A binder for this site on the DUF695 domain-containing protein has to satisfy several kinds of chemistry at once. A glycine-rich loop exposes backbone groups that need hydrogen-bond partners, aromatic residues offer a nonpolar patch beside it, and lysines and arginines surround both with positive charge. Every binding outcome described here was predicted from modelled target–binder complexes, so neither structures nor outcomes were measured.

The target sequence was: MEELYVNREIRETLIDLAVENKTITFSRLNTGSDTGYNFQIPSDRDEFYEDLEAISLSEVKNGRPPLSSLVVYKGGSSSKPILEGFYDMCEELYDLSPETTKPNSKFLKSLQLKCHEYWKITDNFREFGPKNR

The starting design, a helical minibinder of 89 residues, was: SLSAEQQAVLESLTGEELEVFVDYVERLIASEADNNEELYNEFLAKLRAVMPPEKFERRIKILEDMIIDAEFEHPDLSGLRAIIEKYGQ

A model of the two together, with the target as the first chain:
């Protein structure tokens, strides 16, 4: 059993946001996906972080844009994800130089746009998106 | 609540520096948007205008982390409001 665990509720929420041209904060995604994580507990933050990374790794391995690019935080550098290794993952999978990816709000926004463009295509949503819609 | 280190950083700010930080927190609380890049860039510019460069480089990450932690721990924004209640006017 070498498959990544992909949280379907989080994944489906991000796909719905991609269709709607929206981003979301970490806290609102956690609450809206009913994960049960309490972010006052540091290990719960780490688990949520790993859940987002697993979703994006799964998407990119299957030729789809990284959905975690849609997750931002309200304060600080809201255009850059908190995810460690996100930019390293993108560099490896897209064969990009480090100067293209880090720290680069234009690169992040381009991935968000790819998510928005990808999931608005009816055939992509039908084949790979939520099945009970 | 703020850590001892975070409290010490806020106590090390001049009145002008603290006012810039508190104003940013107030604007974040009032904002309905999830993406506040414009407010963040305005905050950085205002803080750079009143804070010595070496102090800015040492303090900016801790100031950002205070906001991130407060928003993470209290998604209802009560953590950010607590900062205002203690350090605001």
């Amino acid at each position: 059993m070498e498959e990544l665990y992909v949280n379907r509720e989080i994944r489906e929420t991000l796909i719905d946001l991609a269709v709607e041209n929206k981003t979301i904060t970490f806290s609102r995604l956690n609450t809206g996906s009913d994960t049960g994580y309490n972010f006052q507990i540091p290990s719960d933050r780490d688990e949520f972080y790993e859940d987002l990374e697993a979703i994006s790794l799964s998407e990119v391995k299957n030729g789809r844009p990284p959905l975690s690019s849609l997750v931002v935080y309200k304060g600080g550098s809201s255009s850059k994800p908190i995810l460690e290794g996100f930019y390293d993952m993108c560099e490896e999978l897209y064969d990009l130089s480090p100067e293209t990816t880090k720290p680069n709000s234009k690169f992040l926004k381009s991935l968000q746009l790819k998510c928005h463009e990808y999931w608005k295509i009816t055939d992509n949503f039908r084949e790979f998106g939520p099945k009970n819609r | 609540s703020l850590s001892a280190e975070q409290q010490a950083v806020l106590e090390s700010l001049t009145g002008e520096e603290l006012e810039v930080f508190v104003d940013y927190v107030e604007r974040l609380i009032a904002s309905e948007a999830d993406n506040n890049e414009e407010l963040y860039n305005e905050f950085l510019a205002k803080l750079r205008a009143v804070m010595p460069p070496e102090k800015f480089e040492r303090r900016i990450k801790i100031l950002e982390d205070m906001i991130i932690d407060a928003e993470f721990e209290h998604p209802d924004l009560s953590g950010l409001r607590a900062i205002i209640e203690k350090y605001g006017q």

The binder met the target mainly through two stretches. Residues 28 to 40 ran along the target's loop around K74, while helix 4 and the loop after it reached the target's F26, F39 and R45. Each round altered the incumbent, the best design up to that point, and was judged against it.

Round 1 combined E73→T and L77→P. E73, in helix 4, had rested on the target's Q40 and formed a salt bridge with its R45, while L77, in the following loop, had lain against the target's K74. Carrying both, the binder was predicted to attach about as firmly as before, and the incumbent stayed. T73 only grazed the target and P77 made no lasting contact. Binder A33 lost its hydrogen bond to K74, but binder D76 gained a salt bridge to that lysine, perhaps offsetting the losses.

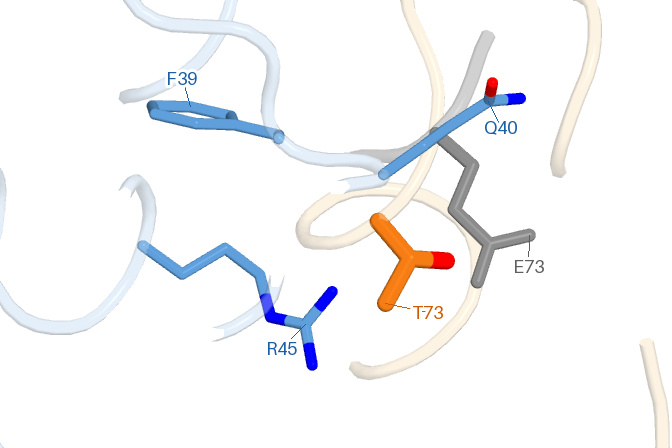
E73→T beside target F39, Q40 and R45, with the old side chain in gray, the new one in orange and target residues in blue. Each close-up shows one of several predicted models, with close polar atoms joined by dashes; only those that persist from model to model count as bonds in the text.

Round 2 tried E71→R. This helix 4 glutamate had lain against the target's K74, with its backbone hydrogen-bonded to the target's S27. The substitution was predicted to be strongly affinity-reducing and was dropped. No reliable binding pose emerged, so new contacts could not be read. Placing a positive charge where a negative one had neighboured a lysine was a plausible cause.

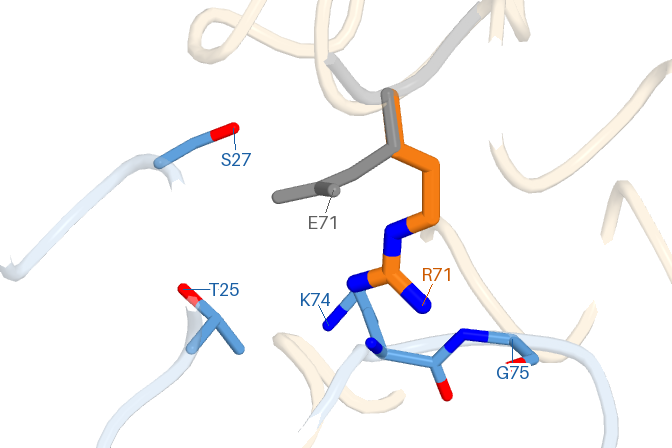
E71→R laid onto the earlier design's pose, near target S27 and K74.

Round 3 introduced N36→F at a loop position that had hydrogen-bonded to the backbone of the target's K74. Predicted binding held roughly steady, leaving the incumbent in place. F36 leaned on K74 instead, while binder S31 and A33 lost their backbone hydrogen bonds to it and binder D34 came away from the target's T25. Nonpolar contact may have compensated for the polar ones.

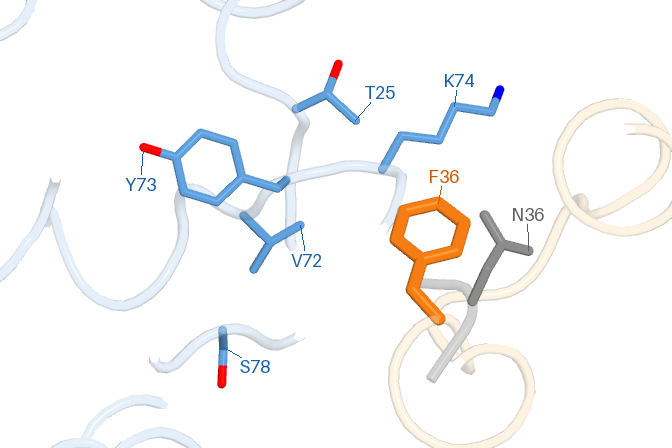
N36→F with target V72, Y73 and K74.

Round 4 paired E71→Q with L77→I, changing two residues that had touched the target's K74. This binder was expected to attach less firmly, and it was set aside. Its pose was uncertain. Glutamine keeps glutamate's shape without its charge, which suggested that the charge mattered, although the branched isoleucine could have contributed.

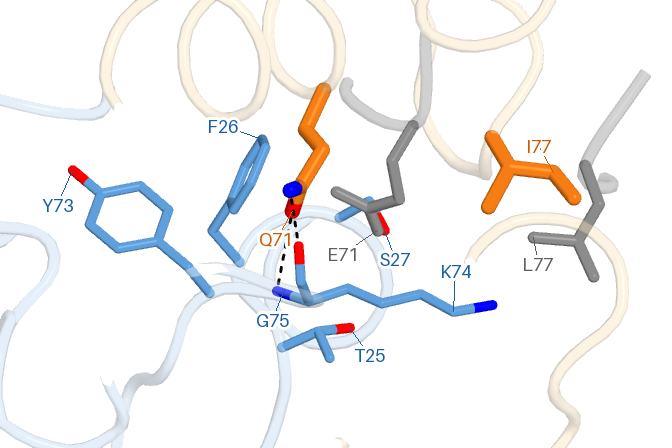
E71→Q and L77→I near target S27, Y73 and K74.

Round 5 made E71→Y alone, putting an aromatic ring at the position between the target's S27 and K74. The prediction classed it as strongly affinity-reducing, and it was discarded. The model could not place the binder with confidence. Tyrosine can hydrogen-bond, but that apparently did not replace a flexible, charged side chain.

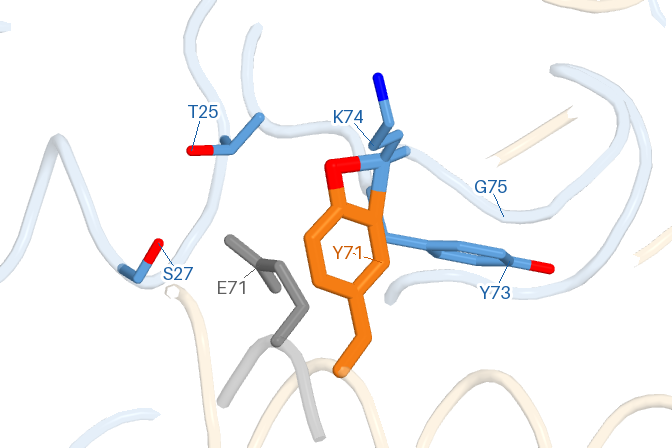
E71→Y near target S27, K74 and G75.

Round 6 joined E71→N to F72→Y. Next to the glutamate that touched the target's K74, binder F72 had nestled against the target's F26, F39 and R45. With both introduced, predicted binding declined, so neither was kept. No dependable pose was found. The shorter, neutral residue at 71 or a hydroxyl pushed into a largely nonpolar patch could have been responsible.

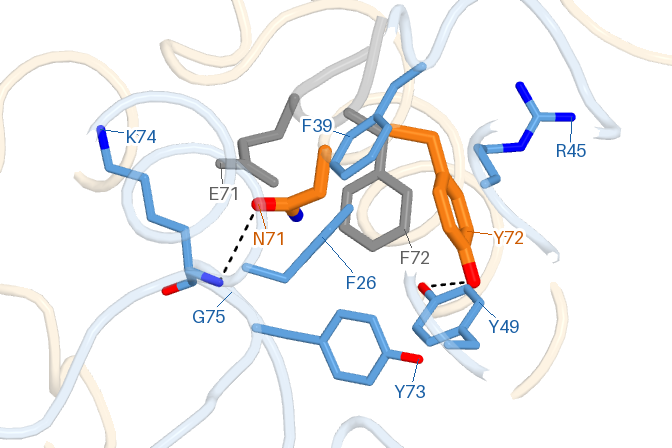
F72→Y and E71→N with target F26, F39, R45 and K74.

Round 7 tested two loop substitutions, N35→I and P75→E. N35 had hydrogen-bonded to the target's S78, and P75 had rested on its S27. The variant was predicted to attach with about equal firmness and did not displace the incumbent. I35 met the target's V72, and E75 kept the S27 contact while adding a salt bridge to the target's R28. Binder A33 and L77 lost their contacts with target K74, so gains and losses may have cancelled.

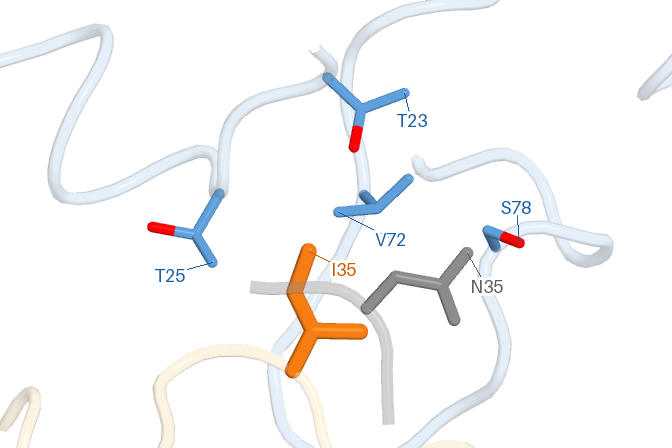
N35→I near target T25, V72 and S78.

Round 8 tried E71→W, exchanging the glutamate beside the target's K74 for the largest side chain. It was computed to be strongly affinity-reducing and was not retained. There was no trustworthy pose to inspect, but an indole removes the charge and may also have crowded the target's loop.

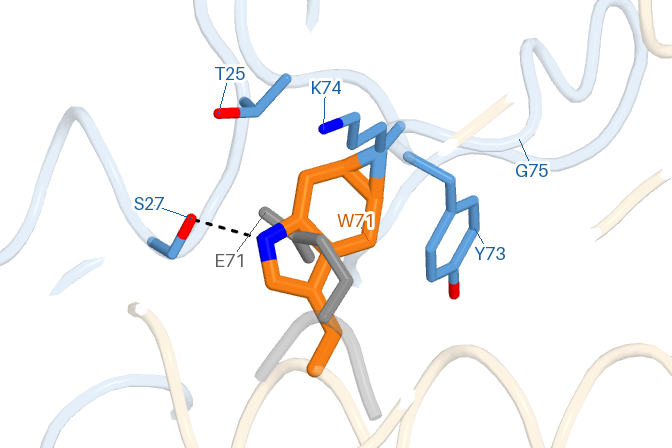
E71→W near target S27, Y73 and K74.

Round 9 made E71→V, offering the target's S27 and K74 a small, nonpolar neighbour. Predicted binding declined steeply, and the incumbent stood. Again the pose was unresolved. Since small and large replacements had both fared poorly, bulk alone could not explain the pattern. All lacked glutamate's negative charge, the likeliest common cause.

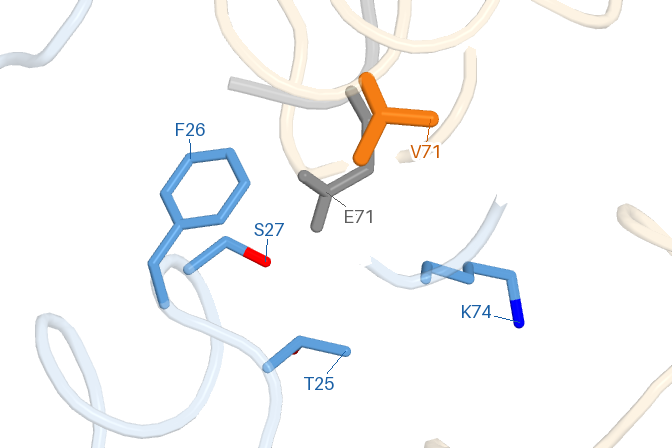
E71→V near target F26, S27 and K74.

Round 10 combined L28→R and Y40→F. L28, in helix 2, had covered the target's G75 and made a backbone hydrogen bond to its K74. Y40, in helix 3, had lain over the target's G76 and S77. Carrying the pair, the binder was predicted to attach far less firmly, and both were dropped. No convincing pose was obtained. An arginine close to K74 could have been repelled, but the effect of losing the tyrosine hydroxyl was not separated.

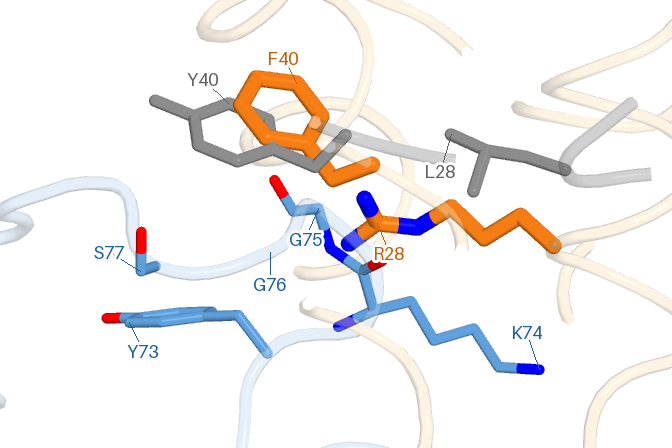
L28→R and Y40→F along target K74, G75, G76 and S77.

Round 11 brought together the loop substitutions D34→A and P75→N. D34 had lain against the target's I24, T25 and R28, hydrogen-bonding to the T25 backbone and forming a salt bridge with R28. P75 had touched the target's S27. The pair was predicted to be affinity-reducing and was left behind. The binder's placement was uncertain. Alanine can make neither of aspartate's side-chain bonds, so D34→A was the stronger suspect, though it was never tested alone.

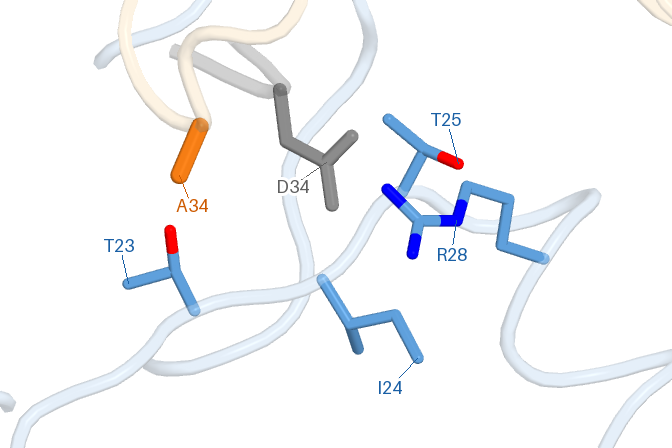
D34→A laid onto the earlier design's pose, with target I24, T25 and R28.

Round 12 paired E71→Y with F72→M, altering the residue beside the target's K74 and the one against its F26, F39 and R45. Modelled binding declined, and the incumbent was unchanged. No firm pose emerged. The decline was milder than with E71→Y alone, hinting that methionine suited position 72, but a comparison of two uncertain complexes was weak evidence.

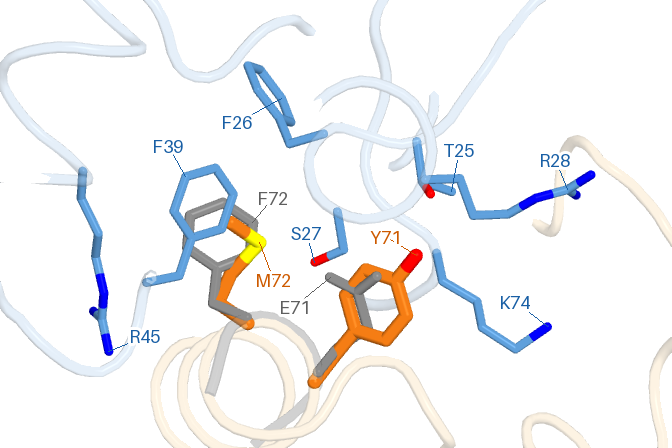
E71→Y and F72→M laid onto the earlier design's pose, near target F26, F39, R45 and K74.

Round 13 introduced Y40→H and I67→E. Y40 had covered the target's G76 and S77, whereas I67, in helix 4, had only brushed its G75. This binder was predicted to attach more firmly and became the incumbent. H40 lay against G75 and S77, and E67 still hardly reached G75. Binder N35 gained contact with the target's V72 and a hydrogen bond to its Y73 backbone. Binder N36 formed a backbone-to-backbone bond with target K74, while binder L28 lost its bond to that residue. A better-seated binder loop, or extra negative charge near a basic site, might have explained the gain, but neither substitution could be credited alone.

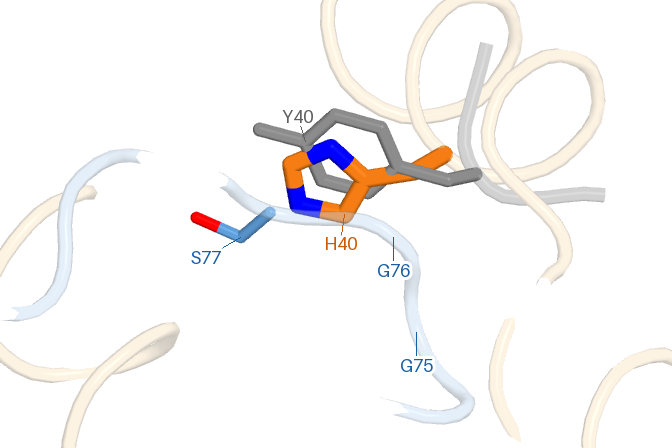
Y40→H beside target G75, G76 and S77.

Round 14 made P75→A in the new incumbent, at the proline resting on the target's S27. The prediction was roughly affinity-neutral, so proline stayed. A75 scarcely reached S27. Elsewhere, binder L28 regained its hydrogen bond to target K74 and binder D34 settled against target R28, while binder A33 and N35 lost hydrogen bonds and binder D69 lost its salt bridge to target R45. The proline ring seemed dispensable.

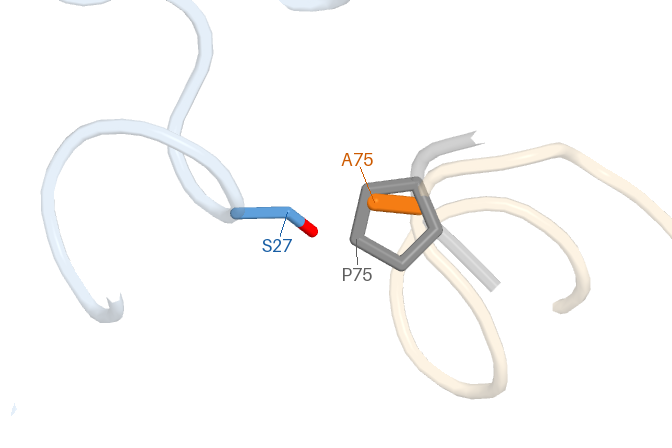
P75→A next to target S27.

Round 15 combined L28→W and H40→Q. L28 had been touching the target's K74 and G75, and H40 its G75 and S77. With these in the incumbent, predicted binding fell sharply, and they were discarded. The model gave no reliable pose. As in round 10, both residues flanking the target's glycines had changed together. A bulky residue at 28 may have obstructed the loop, or glutamine may have covered it less well than a ring.

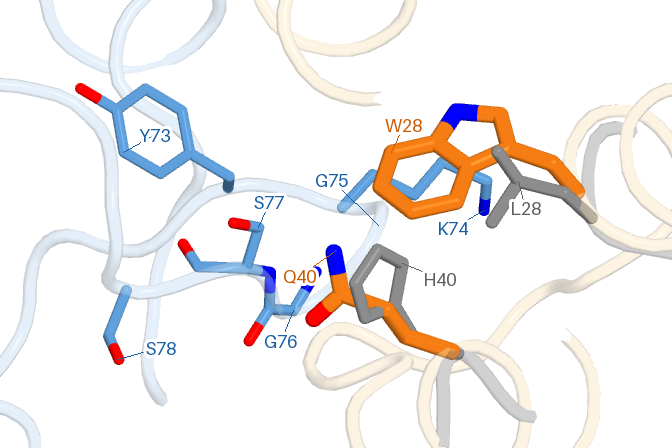
H40→Q and L28→W laid onto the earlier design's pose, along target K74 to S78.

Round 16 tried E64→H with E71→M, both in helix 4. In this incumbent, E64 had hydrogen-bonded to the target's S79. E71 had touched the target's Y73 and K74 and hydrogen-bonded to the K74 backbone, besides its own backbone bond to S27. The variant was expected to attach far less firmly and was dropped. Its pose was undetermined. Methionine has similar reach to glutamate but no carboxylate, which fitted the earlier results at 71, although losing E64 may have added to the cost.

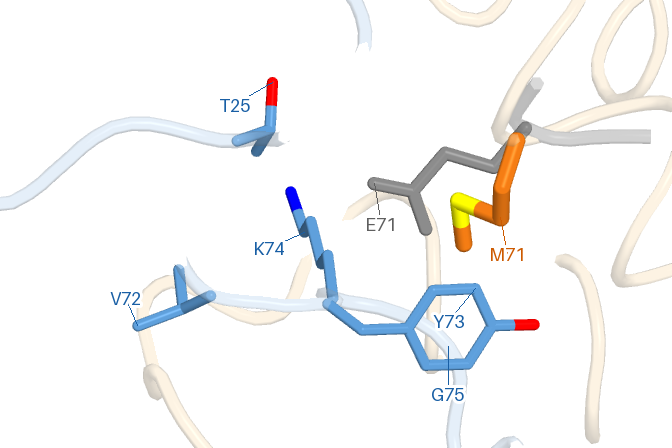
E71→M near target Y73, K74 and G75.

Round 17 paired H40→Y, restoring the original residue, with F72→M. H40 had lain on the target's G75 and S77, and F72 against its F26, F39, R45, Y73 and I82. The pair was predicted to be affinity-enhancing, and this design became the incumbent. Y40 again covered G76 and S77. M72 kept most of the phenylalanine's partners, exchanging I82 for the target's Y49. Binder Y24 gained a hydrogen bond to the target's G76 backbone, and binder L28 recovered its bond to target K74. Flexible methionine may have fitted the aromatic patch better than a rigid ring, consistent with round 12, but the restored tyrosine could have shared the credit.

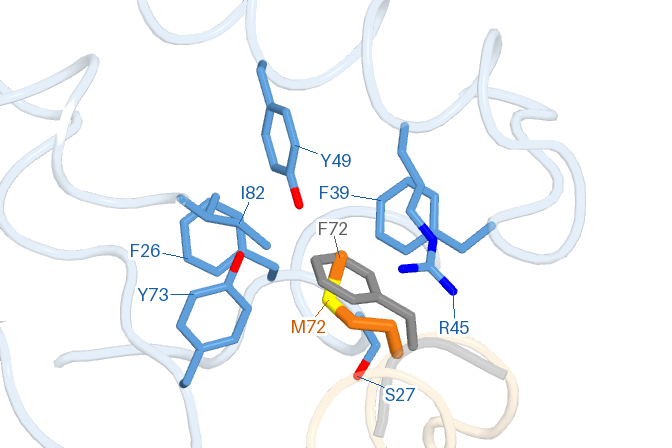
F72→M among target F26, F39, R45, Y49 and Y73.

Round 18 made L77→F at the loop residue lying against the target's K74. Predicted binding improved, and the variant became the incumbent. F77 rested on the same lysine, while binder D34 lost its salt bridge to the target's R28. The contacts alone did not explain the gain. An aromatic face can cover a lysine's hydrocarbon chain and attract its charged tip, so it may have added something that leucine, isoleucine and proline could not.

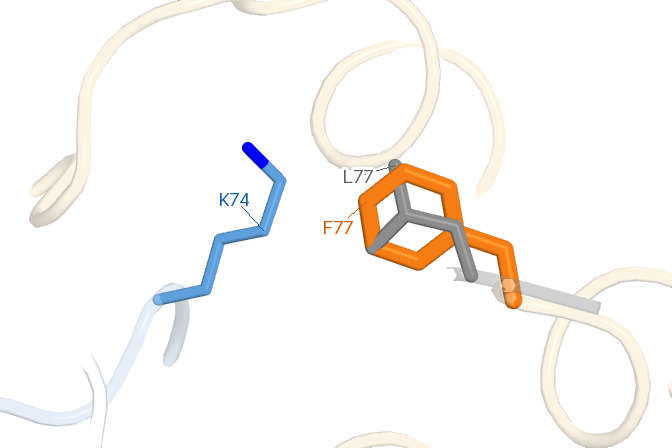
L77→F against target K74.

That design was the best overall, with a confidently modelled interface and far better predicted binding than the start. It carried I67→E, F72→M and L77→F, with position 40 back at tyrosine.

Its sequence was: SLSAEQQAVLESLTGEELEVFVDYVERLIASEADNNEELYNEFLAKLRAVMPPEKFERRIKILEDMEIDAEMEHPDFSGLRAIIEKYGQ

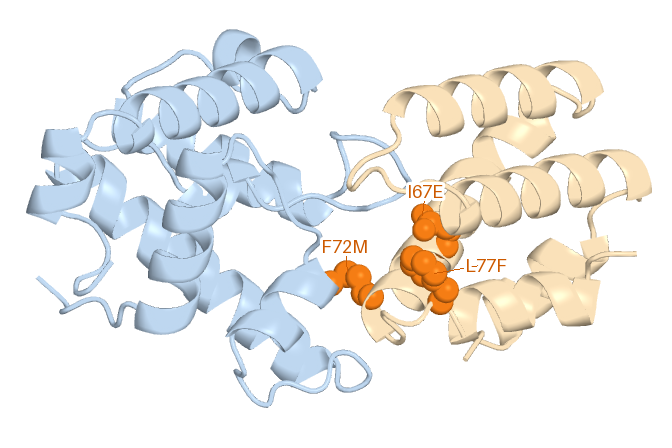
The whole final complex, with the target in pale blue, the binder in pale orange and side chains that differ from the start as orange spheres.

The predictions favor a binder that surrounds the target's K74 and the glycine loop after it. Glutamate at binder position 71 had the clearest support, since every variant lacking it fared worse, whether the replacement was basic, aromatic, aliphatic or an amide. Phenylalanine was preferred at 77, against the same lysine. In the best model, binder residues 28, 31 and 33 to 36 hydrogen-bonded to the target's Y73–K74 stretch, largely through backbone atoms.

On the less direct evidence of paired substitutions, the predictions also favor leucine at binder position 28, tyrosine or histidine at 40, aspartate at 34, and a nonpolar residue such as methionine at 72 for the target's aromatic patch. Glutamate at 67 suited an acidic binding face, on which binder E37, D65 and D69 paired with target K109, K80 and R45, respectively. Binder positions 35, 36, 73 and 75 appeared more tolerant. The changes to avoid are removing the carboxylate at 71 and, more tentatively, placing a large or positive side chain at 28 or stripping the polar group from 34.